The binder covered a patch of Solibacter usitatus acylphosphatase made up mainly of one face of a helix, the loop that follows it and the edge of a neighbouring strand. However plausible they look, the structures and binding effects described here were all predicted, not measured.

Target sequence: MSKSAVSPSEARRWYVRGRVQGVGYRDFAQRAAVQLGLTGYARNLDDGRVEVYAVGPPSKLSELAGMLYRGPRWSDVRGIEEQEAAITSYDSFRIR

Starting binder, an 89-residue helical miniprotein: NNFEKKKKEAKKEMKKFIKKIKKAKKEEIDDIVKKFKDVMINYEFVIMQDETLNRFVAAFFYFKLKVDKKASKKTKEKIIKELEKLAEQ

In silico complex, binder last:
Amino acid sequence: MSKSAVSPSEARRWYVRGRVQGVGYRDFAQRAAVQLGLTGYARNLDDGRVEVYAVGPPSKLSELAGMLYRGPRWSDVRGIEEQEAAITSYDSFRIR
Amino acid sequence: NNFEKKKKEAKKEMKKFIKKIKKAKKEEIDDIVKKFKDVMINYEFVIMQDETLNRFVAAFFYFKLKVDKKASKKTKEKIIKELEKLAEQ
């Protein structure tokens, strides 16, 4: 099925809470984003949350959001706040 | 052979969970999603290697995210229809 003839990019930001630091979460987010063709970053916040920012087609961002809620095997995602965000150009998906 | 058997089993479980969330009261969704996560662990190998199953799992958790955000009935129903589509393929 054709999936990407024309897909305007948008940006979203997620704040992930739970047992999500020290469990490979940022690596998981990066691999998921790269597989989906998304750019942006993931970083640990001082309050224990993980911030994820991504740019790409809306359908791929929704797929990423679901993967973020699942998380890697040893994580325990207890909540995610999803926000619309301004587009910032990145050439890859980075861990910060 | 074993891969295809596990794939068919995963789809059967996925269909059961679609029925569960369609009939569930709002307060029951957390428990259903926790059980979904536990059951899908048994199919991790096939899910990781099959795009459709992987997309189903992502969409199922996205449904939970939308319930938590108190998304409209229309939005939640759209995700349920996508889940049904993925489970049949």
């Amino acid at each position: 099925m054709s999936k990407s003839a024309v897909s305007p990019s948008e940006a979203r930001r997620w704040y992930v809470r739970g047992r999500v630091q020290g469990v490979g979460y940022r690596d998981f987010a990066q691999r998921a984003a790269v597989q989906l063709g998304l750019t942006g970053y993931a970083r640990n916040l001082d309050d224990g949350r993980v911030e994820v920012y991504a740019v790409g087609p809306p359908s791929k961002l929704s797929e990423l959001a679901g993967m973020l809620y699942r998380g890697p095997r040893w994580s325990d995602v207890r909540g995610i706040e999803e926000q619309e965000a301004a587009i910032t150009s990145y050439d890859s998906f980075r861990i910060r | 052979n074993n891969f295809e058997k596990k794939k068919k089993e995963a789809k059967k479980e996925m269909k059961k969970f679609i029925k569960k969330i369609k009939k569930a009261k709002k307060e029951e969704i957390d428990d259903i999603v926790k059980k979904f996560k536990d059951v899908m662990i048994n199919y991790e190998f096939v899910i990781m290697q099959d795009e459709t199953l992987n997309r189903f799992v992502a969409a199922f958790f996205y449904f939970k995210l939308k319930v938590d955000k108190k998304a409209s009935k229309k939005t939640k129903e759209k995700i349920i229809k996508e889940l049904e589509k993925l489970a049949e393929q």

Each step altered the best design so far, called the parent sequence. The first was p.Leu65Phe, in the binder's third helix, where leucine rested against target Tyr69 and Ile80. In this variant, predicted binding was weaker than in the parent sequence. No reliable bound arrangement emerged, perhaps because the ring was too bulky for the space between the target's helix and strand.

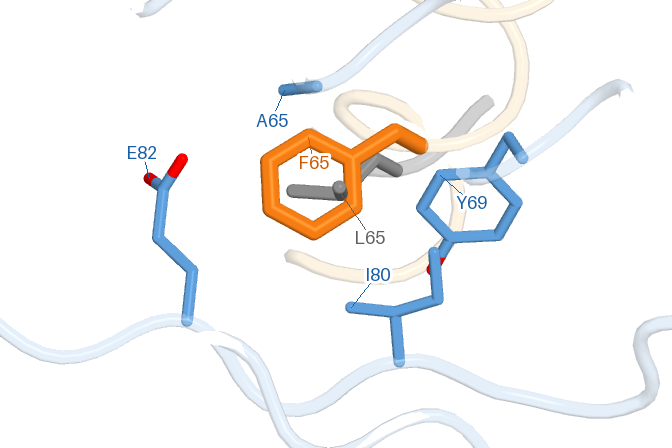
Binder p.Leu65Phe, with the old side chain gray, the new one orange, and target Ala65, Tyr69, Ile80 and Glu82 blue. Dashes in these pictures mark polar contacts in a single prediction; some don't hold up in repeat predictions, and the text doesn't count them.

One turn away, p.Phe61Tyr changed a ring that lay against target Gly66, Tyr69 and Arg70. What it did, basically, was leave predicted binding about as it was, so phenylalanine stayed. Tyrosine touched the same residues, suggesting that its hydroxyl was tolerated but added little.

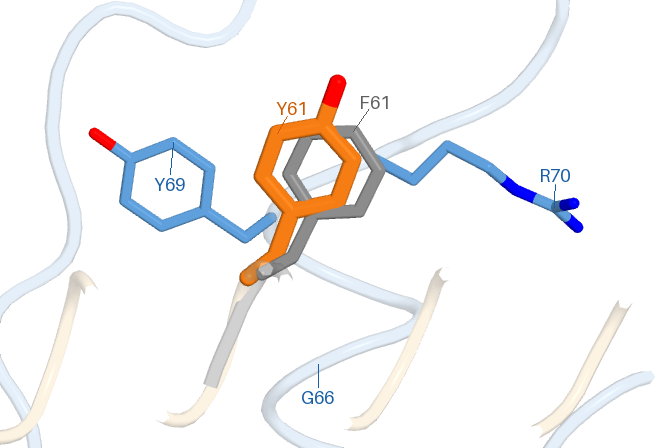
Binder p.Phe61Tyr beside target Gly66, Tyr69 and Arg70.

The mutation p.Ala10Val fell in the first helix, where alanine had no consistent target contact. Predicted affinity increased relative to the parent sequence, and valine was kept. It made no consistent contact either, and binder Lys37 lost a hydrogen bond to the target's Arg70 backbone, so the contacts did not explain the gain.

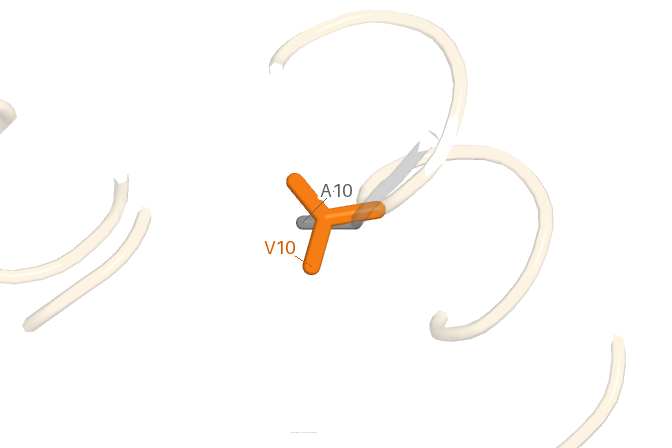
Binder p.Ala10Val, with no target residue close enough to draw.

Next came p.Met48Glu + p.Arg55Glu + p.Lys85Asp. Binder Arg55 grazed target Glu63, while the other two had no lasting contact. Versus the parent sequence, this variant was predicted to be much the weaker binder, and it had no dependable docking position. Glu55 may have repelled target Glu63, but no mutation was tested alone.

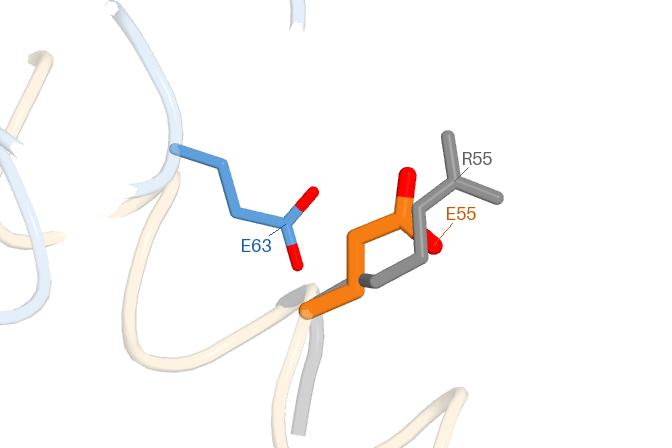
Binder p.Arg55Glu beside target Glu63.

The combination p.Ile41Arg + p.Glu44Gln + p.Phe61Met replaced an isoleucine that brushed target Arg73, a glutamate salt-bridged to that arginine, and the ring over target Gly66, Tyr69 and Arg70. When introduced together, these mutations severely impaired modelled binding. The complex became uncertain. Charge repulsion, the missing salt bridge and the missing ring were all possible causes.

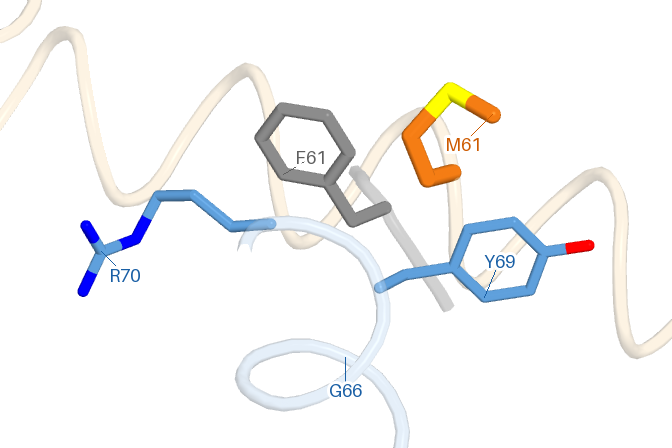
Binder p.Phe61Met beside target Gly66, Tyr69 and Arg70.

With p.Phe61Gln, a polar amide replaced that same ring, with nothing else changed. In this variant, the computed association was far weaker than in the parent sequence, and the binder could not be placed reliably. Glycine leaves a shallow hollow on a helix, and glutamine probably covered the one at target Gly66 less well than a flat ring.

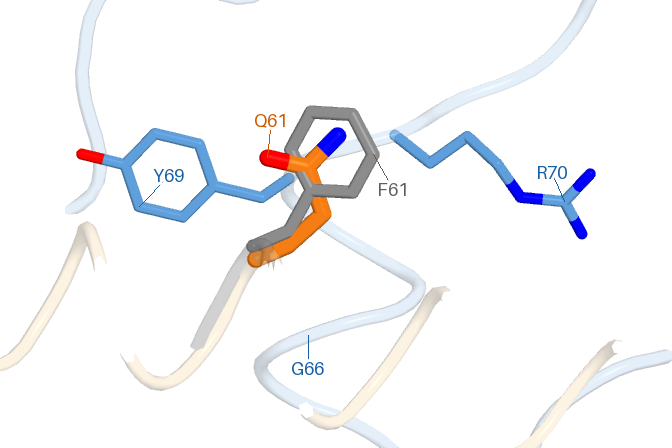
Binder p.Phe61Gln with target Gly66, Tyr69 and Arg70.

The next step, p.Ala58Tyr, enlarged a third-helix residue that lightly touched target Glu63, Gly66 and Met67. Its basic effect was to reduce predicted binding sharply. No convincing complex formed, plausibly because the two proteins' helices ran too close here to admit a large side chain.

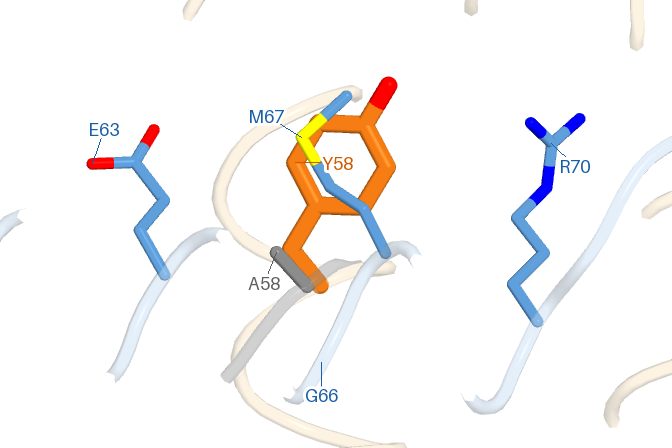
Binder p.Ala58Tyr with target Glu63, Gly66, Met67 and Arg70.

In the second helix, p.Ile41Phe replaced the isoleucine that just reached target Arg73. With the parent sequence as reference, computed affinity rose, and the mutation was carried forward. The ring packed against Arg73, a sensible pairing because aromatic faces attract arginine's flat, charged end. Binder Lys37 gained hydrogen bonds to the backbone of target Arg70 and Ser75, and binder Ala58 settled against target Met67, although binder Tyr62 lost its hydrogen bond to target Arg12. A better grip on the loop was the likely benefit.

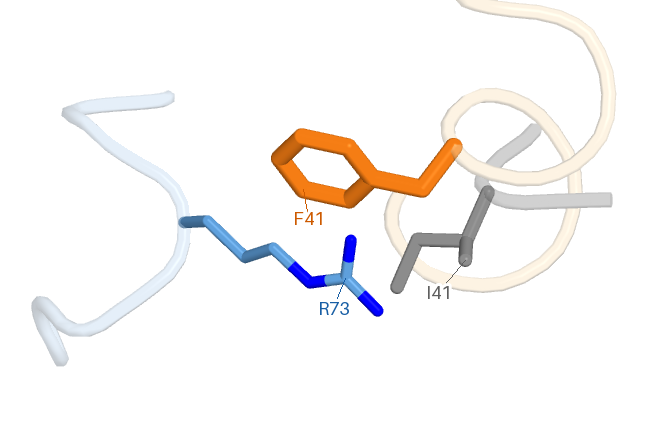
Binder p.Ile41Phe beside target Arg73.

Then p.Asn54Leu changed a third-helix asparagine with no regular target partner. Versus the parent sequence, this variant was predicted to be the stronger binder, and it became the new parent. Leucine lay against target Gln35 and Met67, probably extending the buried nonpolar surface. Binder Glu44 and Arg55 gained salt bridges to target Arg70 and Glu63 respectively, though Arg55 also neared the like-charged target Lys60. Binder Phe61's packing and Lys64's hydrogen bond with target Tyr69 were lost, as was binder Lys69's bond to the target's Glu82 backbone.

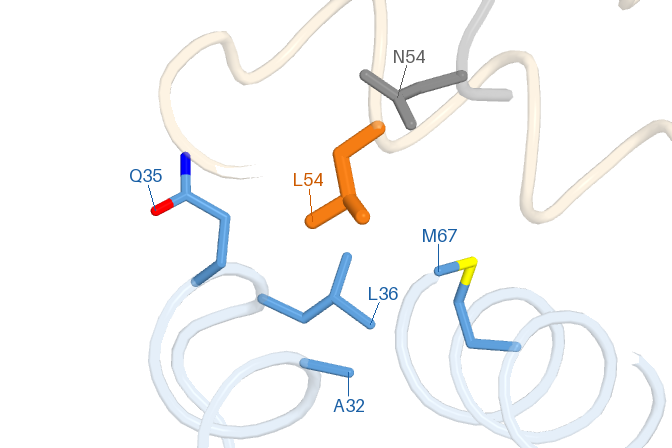
Binder p.Asn54Leu with target Ala32, Gln35, Leu36 and Met67.

The mutation p.Ala58His altered an alanine now nestled against target Glu63 and Met67. When introduced into this binder, it greatly impaired predicted binding. As with tyrosine, no trustworthy arrangement was found, again suggesting too little room for a ring.

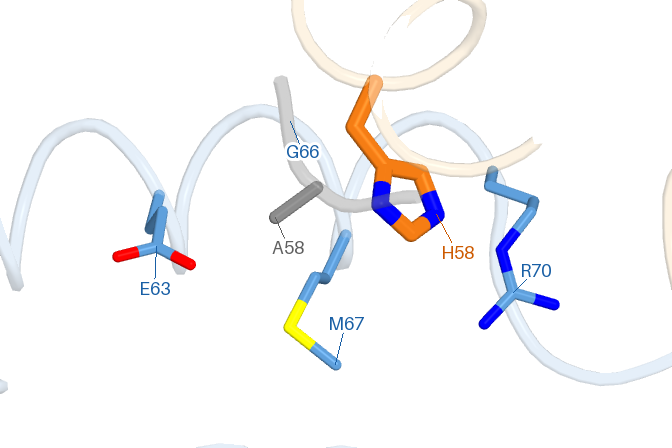
Binder p.Ala58His with target Glu63, Gly66, Met67 and Arg70.

With p.Phe41Ile, isoleucine returned in place of a ring that by then contacted target Arg70, Pro72 and Arg73. In this variant, modelled binding was far weaker than in the parent sequence, with no well-defined complex. Isoleucine presumably could not span the loop as the ring did, although earlier designs had docked with it, so its cost seemed to depend on the surrounding sequence.

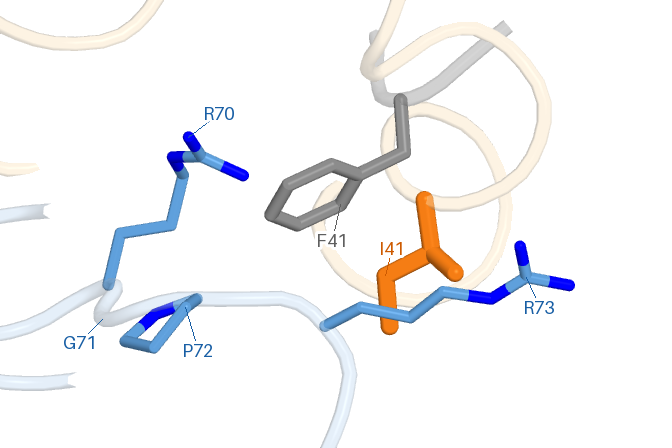
Binder p.Phe41Ile with target Arg70, Gly71, Pro72 and Arg73.

Next, p.Phe61Ala put a methyl group where the ring met target Gly66 and Arg70. What this did was cut predicted binding drastically. The binder had no clear placement, probably because alanine left the middle of the interface unfilled.

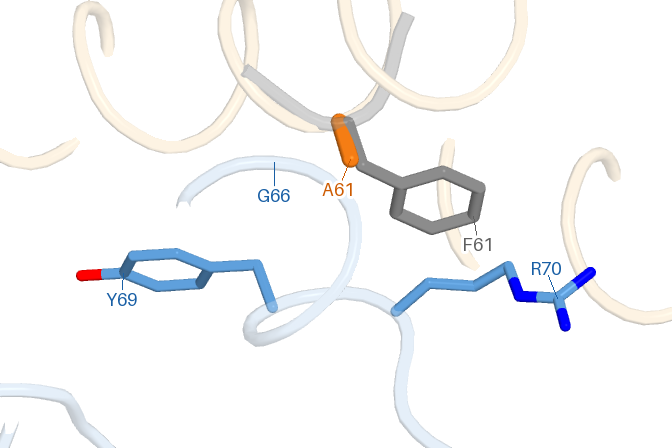
Binder p.Phe61Ala beside target Gly66, Tyr69 and Arg70.

The mutation p.Asp38Gln neutralised a second-helix aspartate that had no persistent target contact. Predicted affinity decreased relative to the parent sequence. Glutamine found no partner either, so the contacts offered no explanation.

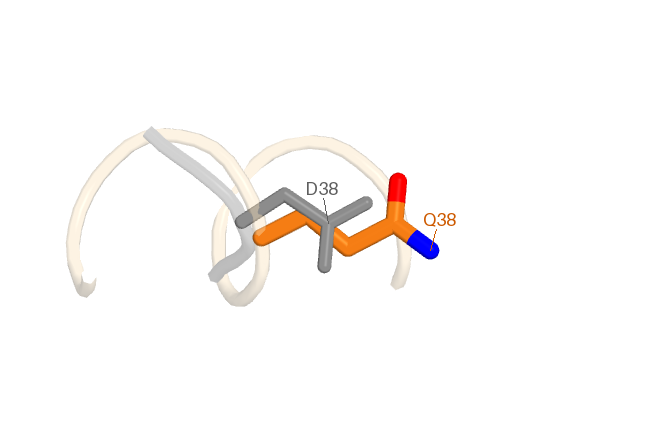
Binder p.Asp38Gln, with no target residue near enough to show.

In p.Phe61Ile, a branched hydrophobic side chain replaced the ring on target Gly66 and Arg70. Versus the parent sequence, the variant was expected to be the weaker binder. Isoleucine held only Arg70. Binder Lys37 lost its bond to the target's Arg70 backbone, and binder Tyr62 stopped packing against target Ser62 and Ala65. Meanwhile, binder Met48 reached target Phe28 and Ala32, and the backbone of binder Phe41 hydrogen-bonded to target Arg73. The binder appeared to have shifted once Gly66 was uncovered.

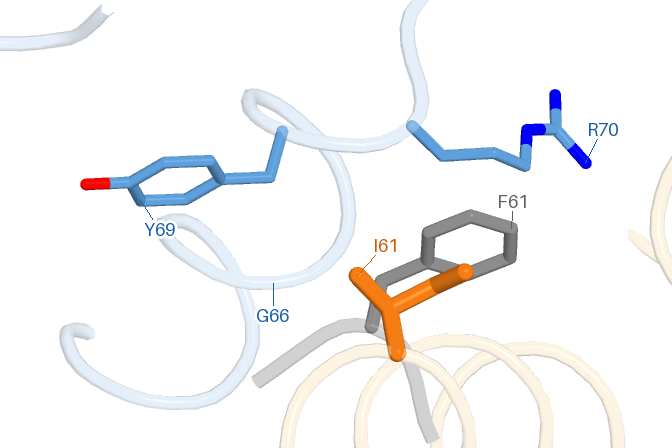
Binder p.Phe61Ile with target Gly66, Tyr69 and Arg70.

Then p.Met48Gln changed a second-helix methionine that skimmed target Arg31 and Gln35. When introduced, it improved computed binding and was retained. Glutamine only brushed target Gln35 and Arg70, but binder Phe61 regained its packing, and Lys64 its hydrogen bond, with target Tyr69. Binder Arg55 lost both its salt bridge to target Glu63 and its closeness to target Lys60. The benefit may therefore have been indirect, through a small reseating.

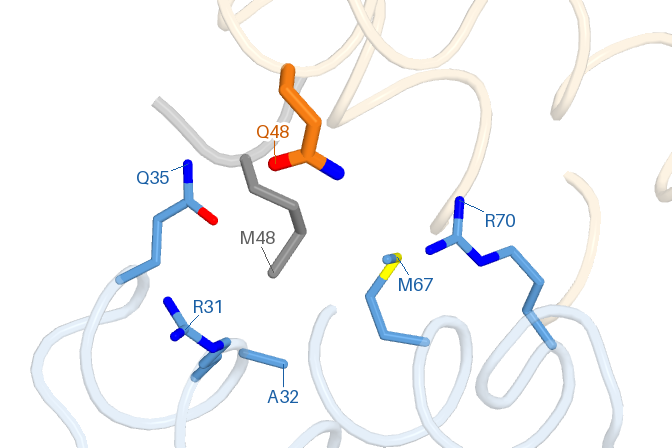
Binder p.Met48Gln with target Arg31, Ala32, Gln35, Met67 and Arg70.

The following step was p.Met14Gln + p.Tyr62Leu + p.Lys69Gln. Binder Met14, in the first helix, had no stable target contact. Binder Tyr62 hydrogen-bonded to target Ser62 and leaned on it and Ala65, while binder Lys69 bonded to the target's Ile80 backbone and paired with its Glu81. In this variant, predicted binding was stronger than in the parent sequence, and all three mutations were kept. Gln14 still had no partner, Leu62 packed against target Ser62, Gln69 hydrogen-bonded to target Glu82, and binder Val57 gained contact with target Arg70. The third helix may have fitted more snugly, but no single mutation could be credited.

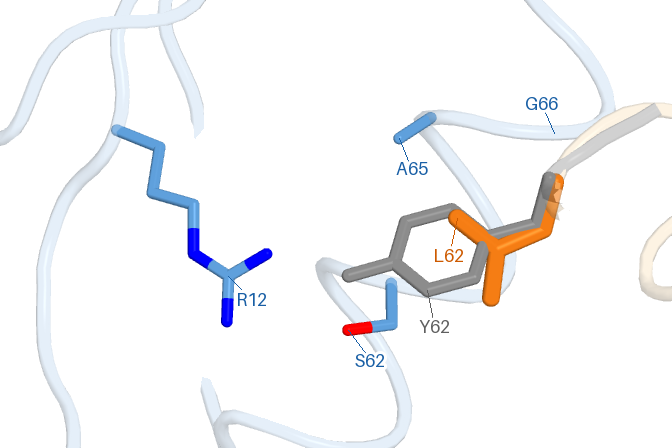
Binder p.Tyr62Leu with target Arg12, Ser62, Ala65 and Gly66.

The mutation p.Phe61Val replaced a ring that once more touched target Gly66, Tyr69 and Arg70. In essence, it reduced modelled binding steeply. No reliable complex remained, probably because valine was too short to cover that surface.

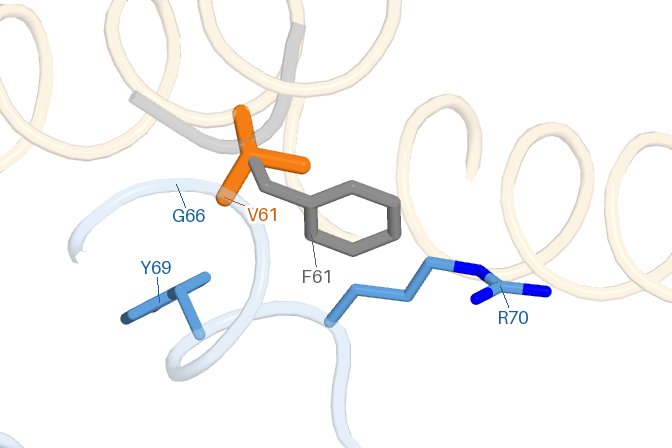
Binder p.Phe61Val beside target Gly66, Tyr69 and Arg70.

With p.Phe61Leu, a longer aliphatic side chain took the ring's place against the same target residues. Compared with the parent sequence, predicted affinity fell heavily. Docking was again uncertain, which suggested that hydrophobicity could not substitute for a broad, flat shape.

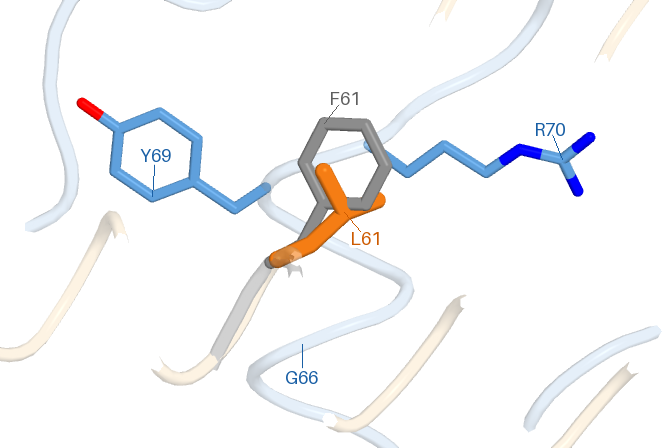
Binder p.Phe61Leu, laid onto the earlier design's pose, with target Gly66, Tyr69 and Arg70.

The mutation p.Gln48Lys added a positive charge where glutamine grazed target Gln35 and Arg70. Versus the parent sequence, this variant was predicted to be about as good a binder, so glutamine stayed. Lysine made no sustained contact, consistent with a peripheral position that needed no specific bond.

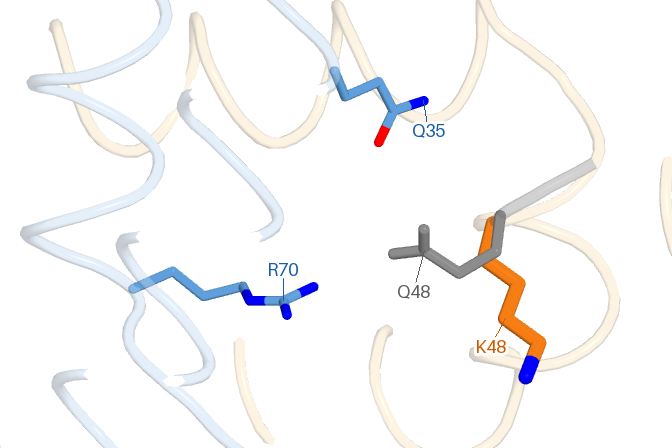
Binder p.Gln48Lys beside target Gln35 and Arg70.

The best design overall carried p.Ala10Val + p.Met14Gln + p.Ile41Phe + p.Met48Gln + p.Asn54Leu + p.Tyr62Leu + p.Lys69Gln and was predicted to bind far better than the starting binder.

Its sequence: NNFEKKKKEVKKEQKKFIKKIKKAKKEEIDDIVKKFKDVMFNYEFVIQQDETLLRFVAAFFLFKLKVDQKASKKTKEKIIKELEKLAEQ

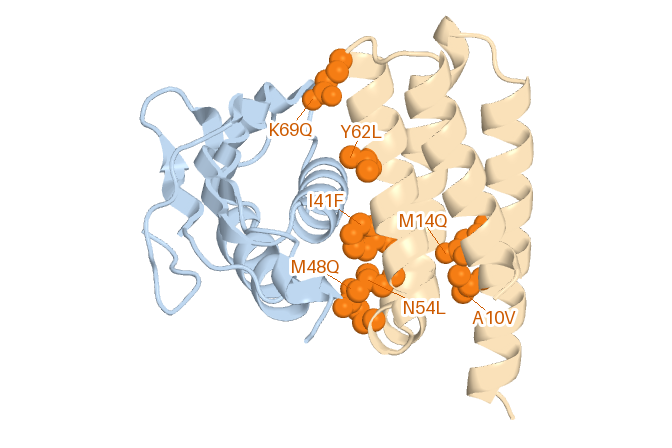
The whole final complex, with the target pale blue, the binder pale orange and side chains that differ from the start as orange spheres.

For this target, the predictions favored two aromatic anchors on the binder: phenylalanine or tyrosine at position 61, over target Gly66, Tyr69 and Arg70, and phenylalanine at 41, against target Arg70, Pro72 and Arg73. Around them, they favored a small residue at binder position 58, leucine at 54 against target Met67, and leucine at 65 between target Tyr69 and Ile80. Polar contacts framed this core in the final model: binder Lys37 and Asn42 bonded to the target's loop, binder Glu44 paired with target Arg70, binder Lys64 and Asp68 held target Tyr69, and binder Gln69 reached target Glu82. Glutamine or lysine suited binder position 48.

The predictions argued against losing the ring at binder position 41 or 61, even for another hydrophobic side chain, and against adding one at 58 or 65. They also disfavored glutamine at 38 and the combined acidic mutations at 48, 55 and 85, although the cause was unresolved in both cases.